# Fitting a nanobody to an acidic, partly greasy patch

Acidic side chains are comfortable in water, and a binder that covers them must offer hydrogen bonds or positive charge in return. Nonpolar side chains need a close fit instead. This site on an aminopeptidase from Photobacterium poses both problems, with carboxylates on loops beside a helix bearing aromatic and aliphatic groups.

Target sequence: MDYDFSQTEINIEQGTLVVTPPLFEFDNFTVVAKVLLQRLDATLIDQEPSADLQQWLIDFEGCQLLLKAEYYTASMWLELLTLNDIESLIFIQQLLSHY

Starting nanobody: EVQLVESGGGVVQPGGSLRLSCAASGFTIKDHSMYWYRQAAGIERELIASILRSGSLSYVKSVKGRFTISRDNSENTMYLQMNSLRAEDTGLYYCAKRRGYSSSDYYESGRGGVYWGQGTLVTVSS

This is the structural model for those sequences.
Amino acid sequence: MDYDFSQTEINIEQGTLVVTPPLFEFDNFTVVAKVLLQRLDATLIDQEPSADLQQWLIDFEGCQLLLKAEYYTASMWLELLTLNDIESLIFIQQLLSHY
Amino acid sequence: EVQLVESGGGVVQPGGSLRLSCAASGFTIKDHSMYWYRQAAGIERELIASILRSGSLSYVKSVKGRFTISRDNSENTMYLQMNSLRAEDTGLYYCAKRRGYSSSDYYESGRGGVYWGQGTLVTVSS
């Protein structure tokens, strides 16, 4: 509720949904990401730590997808594993717009 | 098999109230996020209210403060309490459950989409 994820940008052809959180730093990515998961009621399946890119595998209502963030650009986005799941990404956009 | 049956629609004057019901079968409503949509003539279906598996609620701005989504797990039923109704609330109201990829939904995996009810008509007229 301190973070606003309602303004998003979807790319249907690439299967990505950019969320525009407030500025985040490298050490608070986990907090921001957990708030997003809580708002979606999504669950964390796995994490892959990296120096410049954070990547979480998550489950949203049975759809697995990636939550990615890059510190230097303050970018955070959801990315489909397969374009067959595009309707789930469109729905996530609608759901987030209601916060 | 998943079934959703909406009821409670009708004709009401502006400012009035209605309570819609969504009776669910084929799954336990407590274990799933559930949604209300509405469809006015000539417009695509619009997501208007959500109750997540966690119990978290959200609403589209146009109904926030006037509509309340809830569920009764003992009756396996979801509700939409609609107060302060306006002419622009007129439309078909659908409850919905998204298709999952769980093992119980395996043969429905890859088909995508949403389970819908038949809809219940709400008419707000002066």

Numbering is sequential along each chain and follows no antibody scheme. All structures and outcomes here are computed rather than measured, so real binding may differ.

At the start, the nanobody's CDR2 loop meets target D41, while CDR1 and CDR3 converge on target E61 and F91. Framework residues rest against the target helix carrying F91 and H98. Each candidate mutates the parent, meaning the best design so far, and is compared with it.

## 1. What does S33→A + R99→F do?

Prediction: The candidate scores below the parent.

Binder S33 in CDR1 and R99 in CDR3 only graze target E61, as do their replacements. Elsewhere, binder Y101 loses its packing against target G62. Removing a hydroxyl and a positive charge near an acid may be unfavorable, but the two effects cannot be separated.

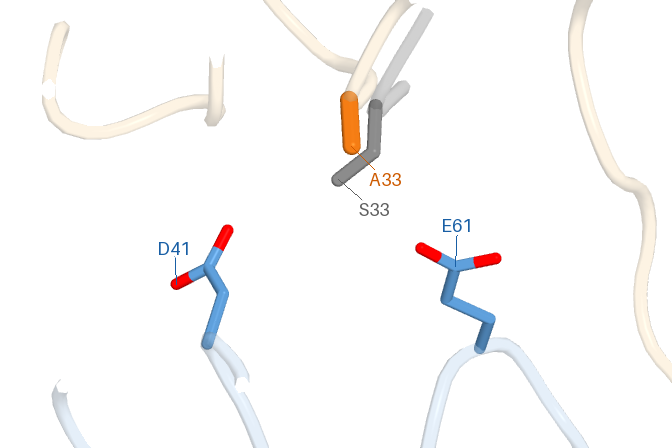
S33→A, with the old side chain in gray, the new one in orange, and target D41 and E61 in blue. In every panel, a dashed line is a polar contact in that particular model; the discussion ignores those that don't recur across predictions.

## 2. How does S33→H + R98→I fare?

Prediction: The modelled interaction gets much weaker.

In the parent, R98 of CDR3 forms a salt bridge with target E61, hydrogen-bonds to S88 and lies against F91. Isoleucine cannot make either polar interaction, and the candidate has no reliable placement on the target. Losing arginine is a plausible cause, though the bulkier histidine may contribute.

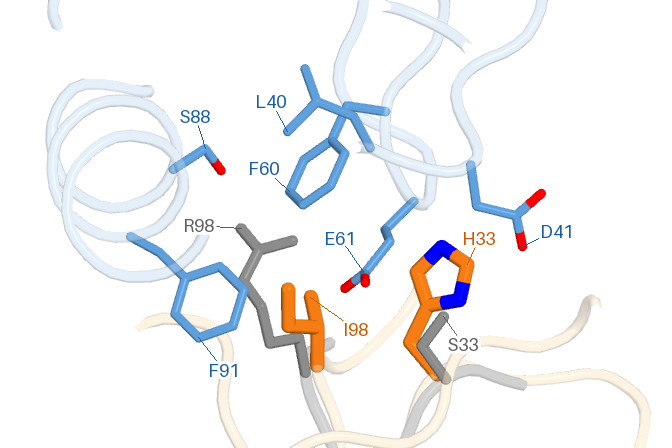
S33→H + R98→I laid onto the parent's pose, near target D41, E61, S88 and F91.

## 3. What happens with S54→G?

Prediction: This mutation is expected to diminish binding sharply.

Binder S54 in CDR2 hydrogen-bonds to target D41 through its backbone. Glycine could in principle do the same, yet no convincing complex emerges. Its extra flexibility may loosen the loop shape that presents this bond.

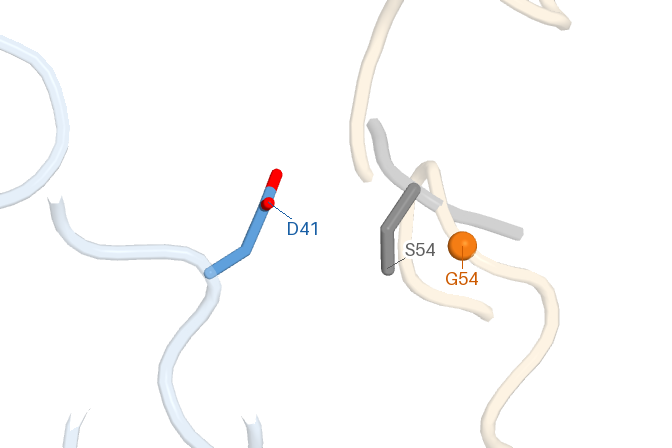
S54→G beside target D41.

## 4. What comes of R53→Y + R99→Y?

Prediction: The pair scores far below the parent.

Binder R53 in CDR2 holds target D41 through a salt bridge, hydrogen bonds and packing, while R99 is peripheral. With both replaced, the binding geometry is uncertain. Giving up two positive charges probably suits this acidic surface poorly.

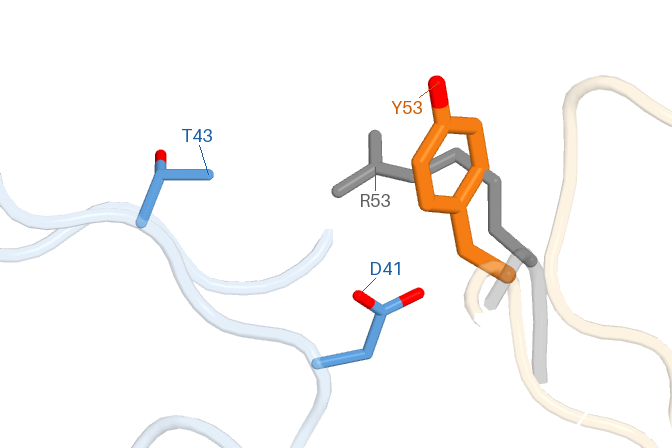
R53→Y overlaid on the parent's pose, with target D41 and T43.

## 5. Does L57→T make a difference?

Prediction: Modelled binding is essentially unchanged.

Neither leucine nor threonine at this CDR2 position keeps a steady contact with the target, which may explain why a smaller, more polar residue is tolerated. The parent keeps L57.

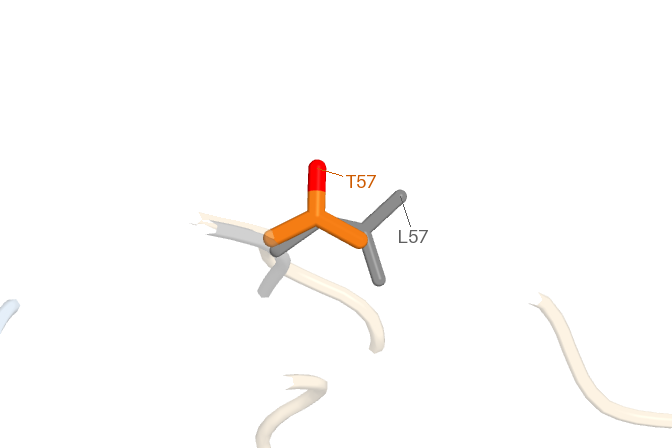
L57→T, with no target residue close enough to draw.

## 6. What is the effect of Y101→S?

Prediction: The candidate scores about level with the parent.

Binder Y101 in CDR3 rests on target G62 and C63 and hydrogen-bonds to D85. Serine merely brushes E61 and G62. The tyrosine's contacts thus seem to add little, however useful they look. The mutation is not carried forward.

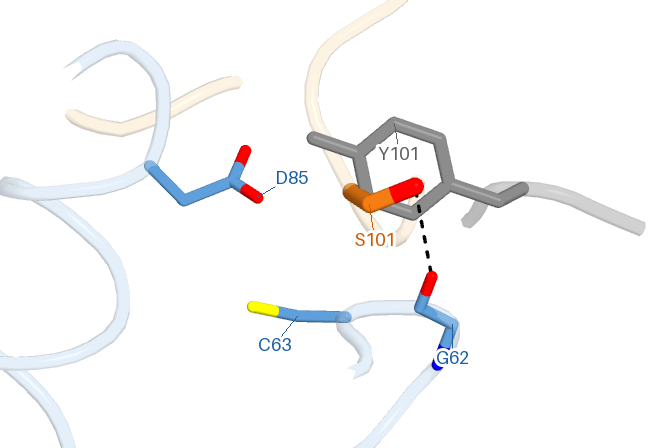
Y101→S near target G62, C63 and D85, with the parent laid onto the new pose.

## 7. Where does Y59→L + Y101→V land?

Prediction: It lands far below the parent.

Binder Y59 in CDR2 only skims target H98, yet this candidate cannot be placed with confidence. Since position 101 tolerates serine, suspicion falls on losing Y59 or on valine's branched shape. The contacts do not settle which.

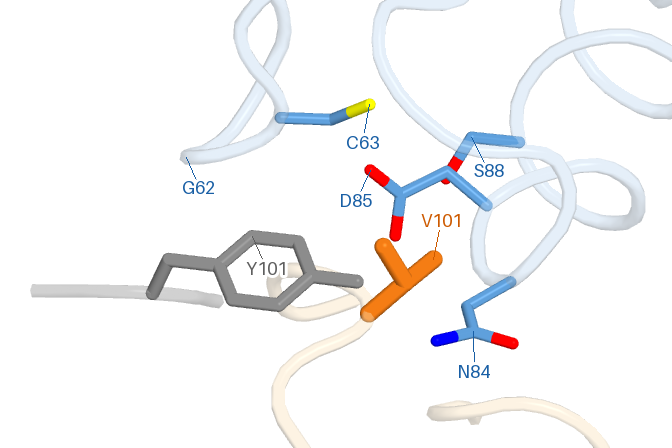
Y101→V superimposed on the parent's pose, near target G62, C63 and D85.

## 8. How does R98→F compare?

Prediction: Computed binding becomes much weaker.

Phenylalanine could in principle pack against target F91, but it cannot replace the bonds from binder R98 to target E61 and S88. No dependable pose results. This single mutation suggests that nonpolar bulk is not enough here, in keeping with the isoleucine of candidate 2.

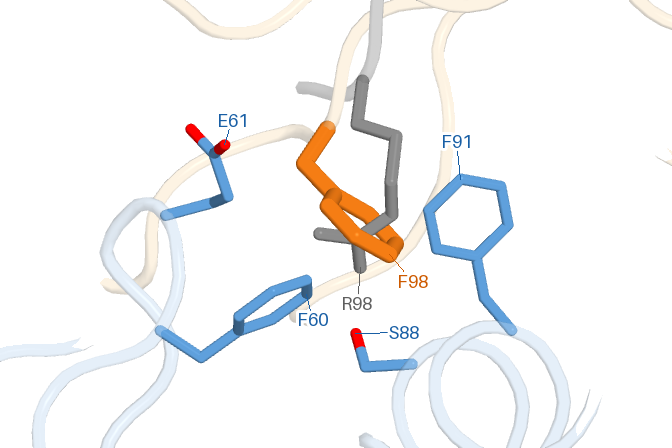
R98→F among target F60, E61, S88 and F91.

## 9. What does Y59→N change?

Prediction: The modelled interaction gets weaker.

Tyrosine and asparagine both make only glancing contact with target H98, so the contacts do not explain the drop. The aromatic ring may instead support the nanobody's own structure around CDR2.

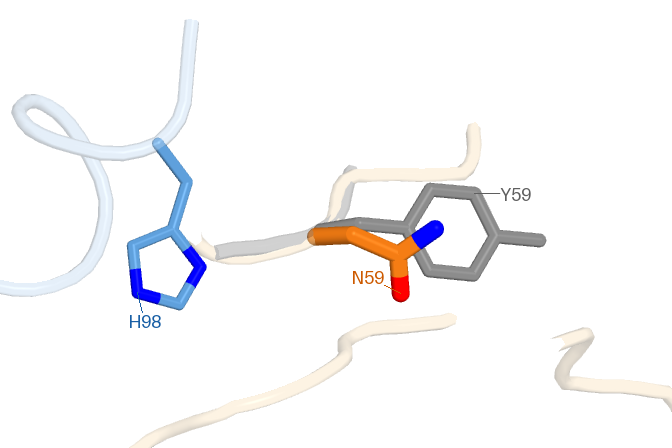
Y59→N near target H98.

## 10. What follows from Y59→T + G100→Y?

Prediction: Together they are predicted to diminish binding greatly.

Binder G100 in CDR3 lies at the fringe of target E61, and the mutant has no well-defined position on the target. Tyrosine could crowd the loop or restrict its backbone. However, every candidate lacking Y59 has scored lower, so neither mutation can take the blame alone.

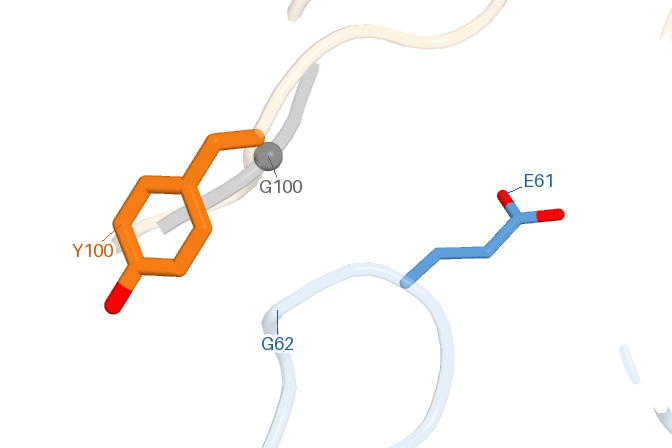
G100→Y beside target E61 and G62.

## 11. How does the interface respond to R53→S?

Prediction: The candidate scores far below the parent.

Serine is short and neutral, unable to reproduce the salt bridge from binder R53 to target D41, and the pose becomes unreliable. Alongside candidate 4, this suggests that a long, positive side chain matters here.

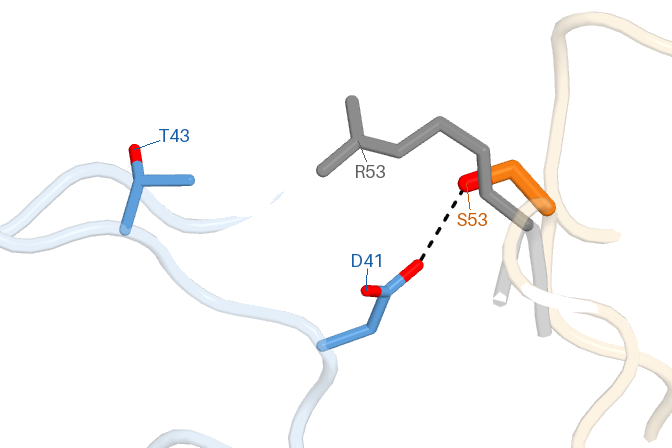
R53→S with target D41 and T43.

## 12. What happens with S56→N?

Prediction: The mutation is predicted to boost binding.

Binder S56 in CDR2 has no lasting target contact, whereas asparagine hydrogen-bonds to the backbone of target Q38. Its longer amide side chain probably supplies the necessary reach. Nearby, binder L52 gains packing against target L40, while R53 loses its packing on target D41 and its bond to that residue's backbone. This candidate becomes the parent.

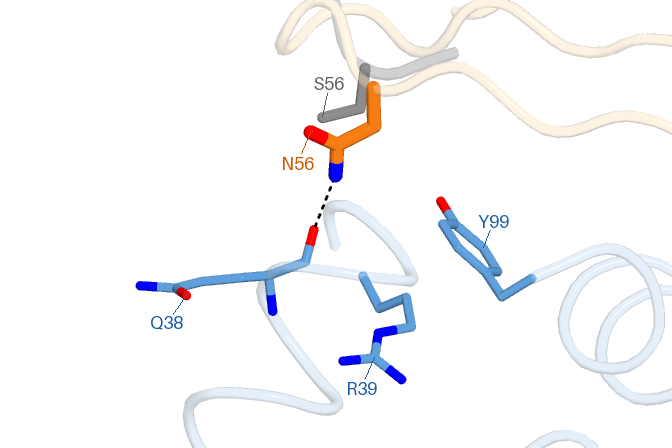
S56→N near target Q38, R39 and Y99.

## 13. Does K30→R shift the balance?

Prediction: The modelled interaction holds about steady.

This CDR1 swap preserves positive charge, and neither residue consistently reaches the target. Arginine's extra hydrogen-bond donors apparently find no partner there, and K30 stays.

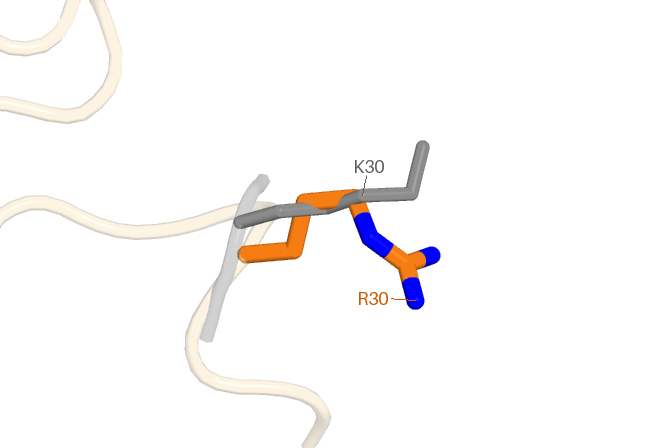
K30→R, with no target residue near enough to show.

## 14. How does R53→K + Y101→K fare?

Prediction: The pair scores above the parent.

In the current parent, binder Y101 only grazes target E61. Lysine there packs against G62 and forms a salt bridge with D85. At binder position 53, arginine's salt bridge to target D41 gives way to a hydrogen bond from the lysine's backbone, though the positive charge remains.

The new pairing with D85 is an attractive explanation, but neither mutation is tested alone. Both join N56 in the new parent.

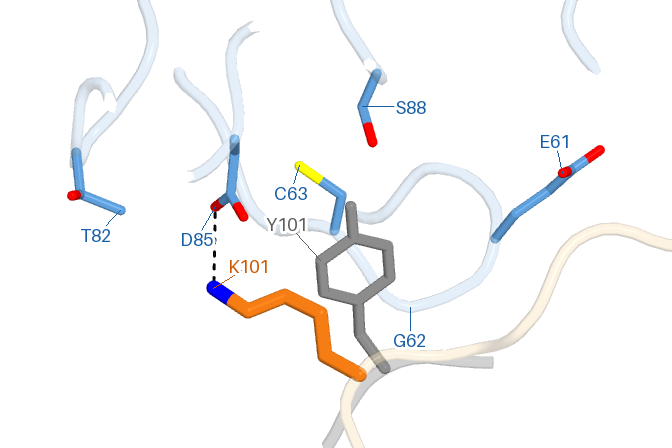
Y101→K with nearby target residues, including E61, G62 and D85.

## 15. What is the effect of S33→N?

Prediction: Expected binding stays about the same.

Binder S33 lightly touches target D41 and E61, while asparagine packs against E61 and hydrogen-bonds to it. That carboxylate already has binder Y35 and R98 as partners, so another bond may only repay the cost of taking the amide out of water. S33 is retained.

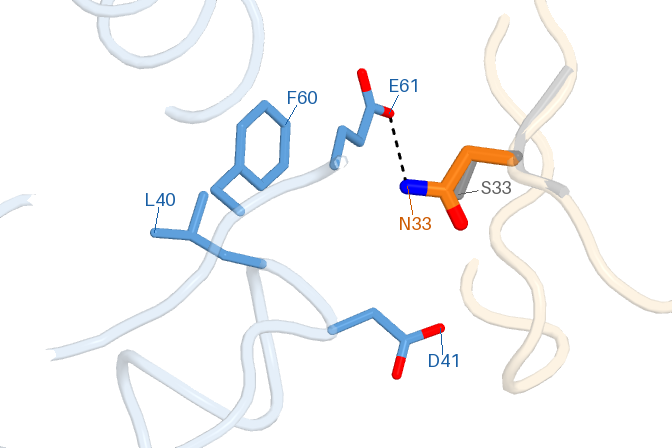
S33→N among target L40, D41, F60 and E61.

## 16. What does L52→V do?

Prediction: The modelled interaction gets far weaker.

Binder L52 in CDR2 nestles against target L40 and D41. With valine, no trustworthy pose is found. Valine is also hydrophobic, but it is shorter and branches nearer the backbone, so reach and shape appear to matter here.

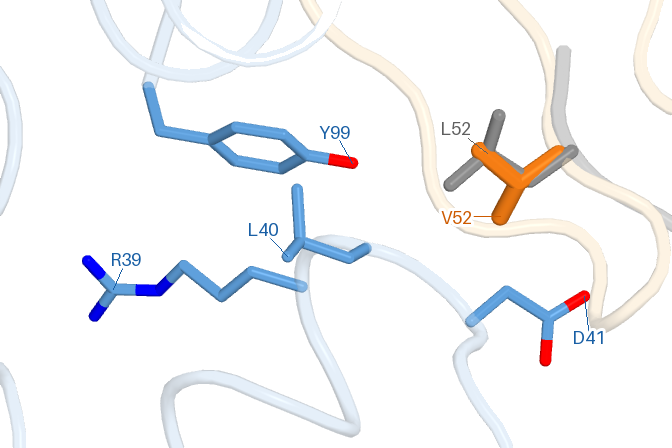
L52→V near target R39, L40, D41 and Y99.

## 17. How does Y35→V + S58→M compare?

Prediction: This combination scores below the parent.

At position 35 in CDR1, valine still touches target F91 but loses tyrosine's hydrogen bond and packing with E61. At position 58 in CDR2, methionine keeps contact with target H98 and trades Y99 for L95.

The effects spread. Binder R98 gains a salt bridge to target E87 but loses its bond to S88, and binder R99 picks up target C63 and the E61 backbone. Framework L47 and K64 lose contacts with target H98. The losses seem to outweigh the gains, though each mutation's share is unknown.

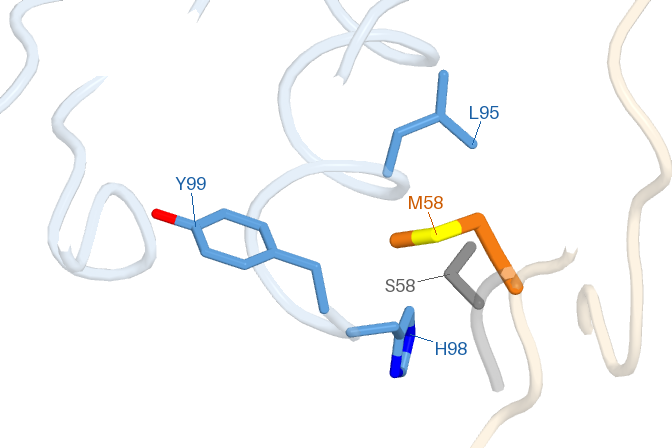
S58→M beside target L95, H98 and Y99.

## 18. What comes of S33→N + L57→T?

Prediction: The candidate scores roughly even with the parent.

Binder N33 again bonds to and packs against target E61, while either residue at binder position 57 just skims target Y99. Two mutations that are neutral separately remain so together, and neither is kept.

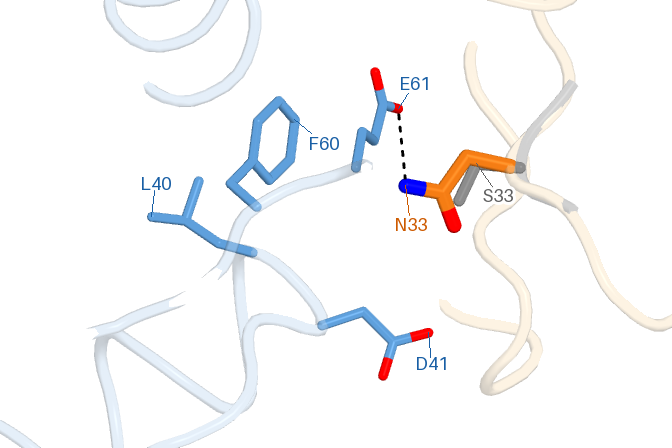
S33→N in the double mutant, with target L40, D41, F60 and E61.

## The final design

The best design is candidate 14, carrying R53→K + S56→N + Y101→K. It scores far above the starting nanobody, and its interface is predicted with moderate confidence.

Final nanobody: EVQLVESGGGVVQPGGSLRLSCAASGFTIKDHSMYWYRQAAGIERELIASILKSGNLSYVKSVKGRFTISRDNSENTMYLQMNSLRAEDTGLYYCAKRRGKSSSDYYESGRGGVYWGQGTLVTVSS

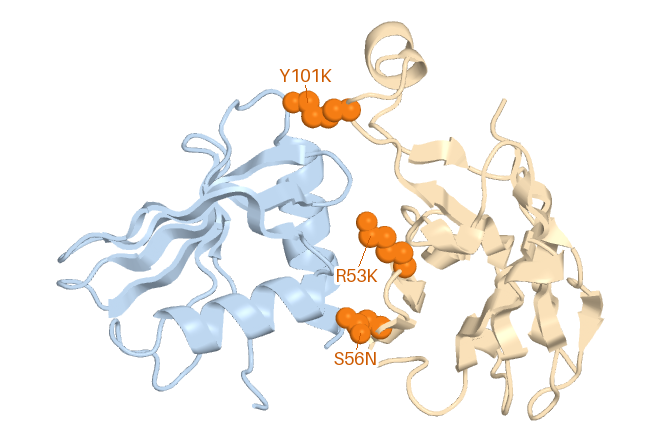
The whole final complex, with the target in pale blue, the binder in pale orange and the mutated side chains as orange spheres.

## What this target wants from a binder

The predictions favor positive charge and hydrogen-bond donors facing the acidic loops. Binder R98 and Y35 each combine a polar bond to target E61 with packing against F91. Lysine at binder position 101 reaches target D85, and position 53 appears to need arginine or lysine near target D41, although the two lysines are only assessed together.

In CDR2, they also favor precise shape: leucine at 52 against target L40 and D41, serine at 54 with its backbone bonded to D41, and asparagine at 56 reaching the Q38 backbone. Binder L47, S58, V60 and K64 complete the modelled interface around target H98.

The predictions argue against neutral replacements at binder positions 53 and 98, glycine at 54, shortening L52 and replacing Y59, and less directly against shrinking Y35. An extra contact alone is no reason to keep a mutation, since another hydrogen bond to target E61 leaves predicted binding about where it was.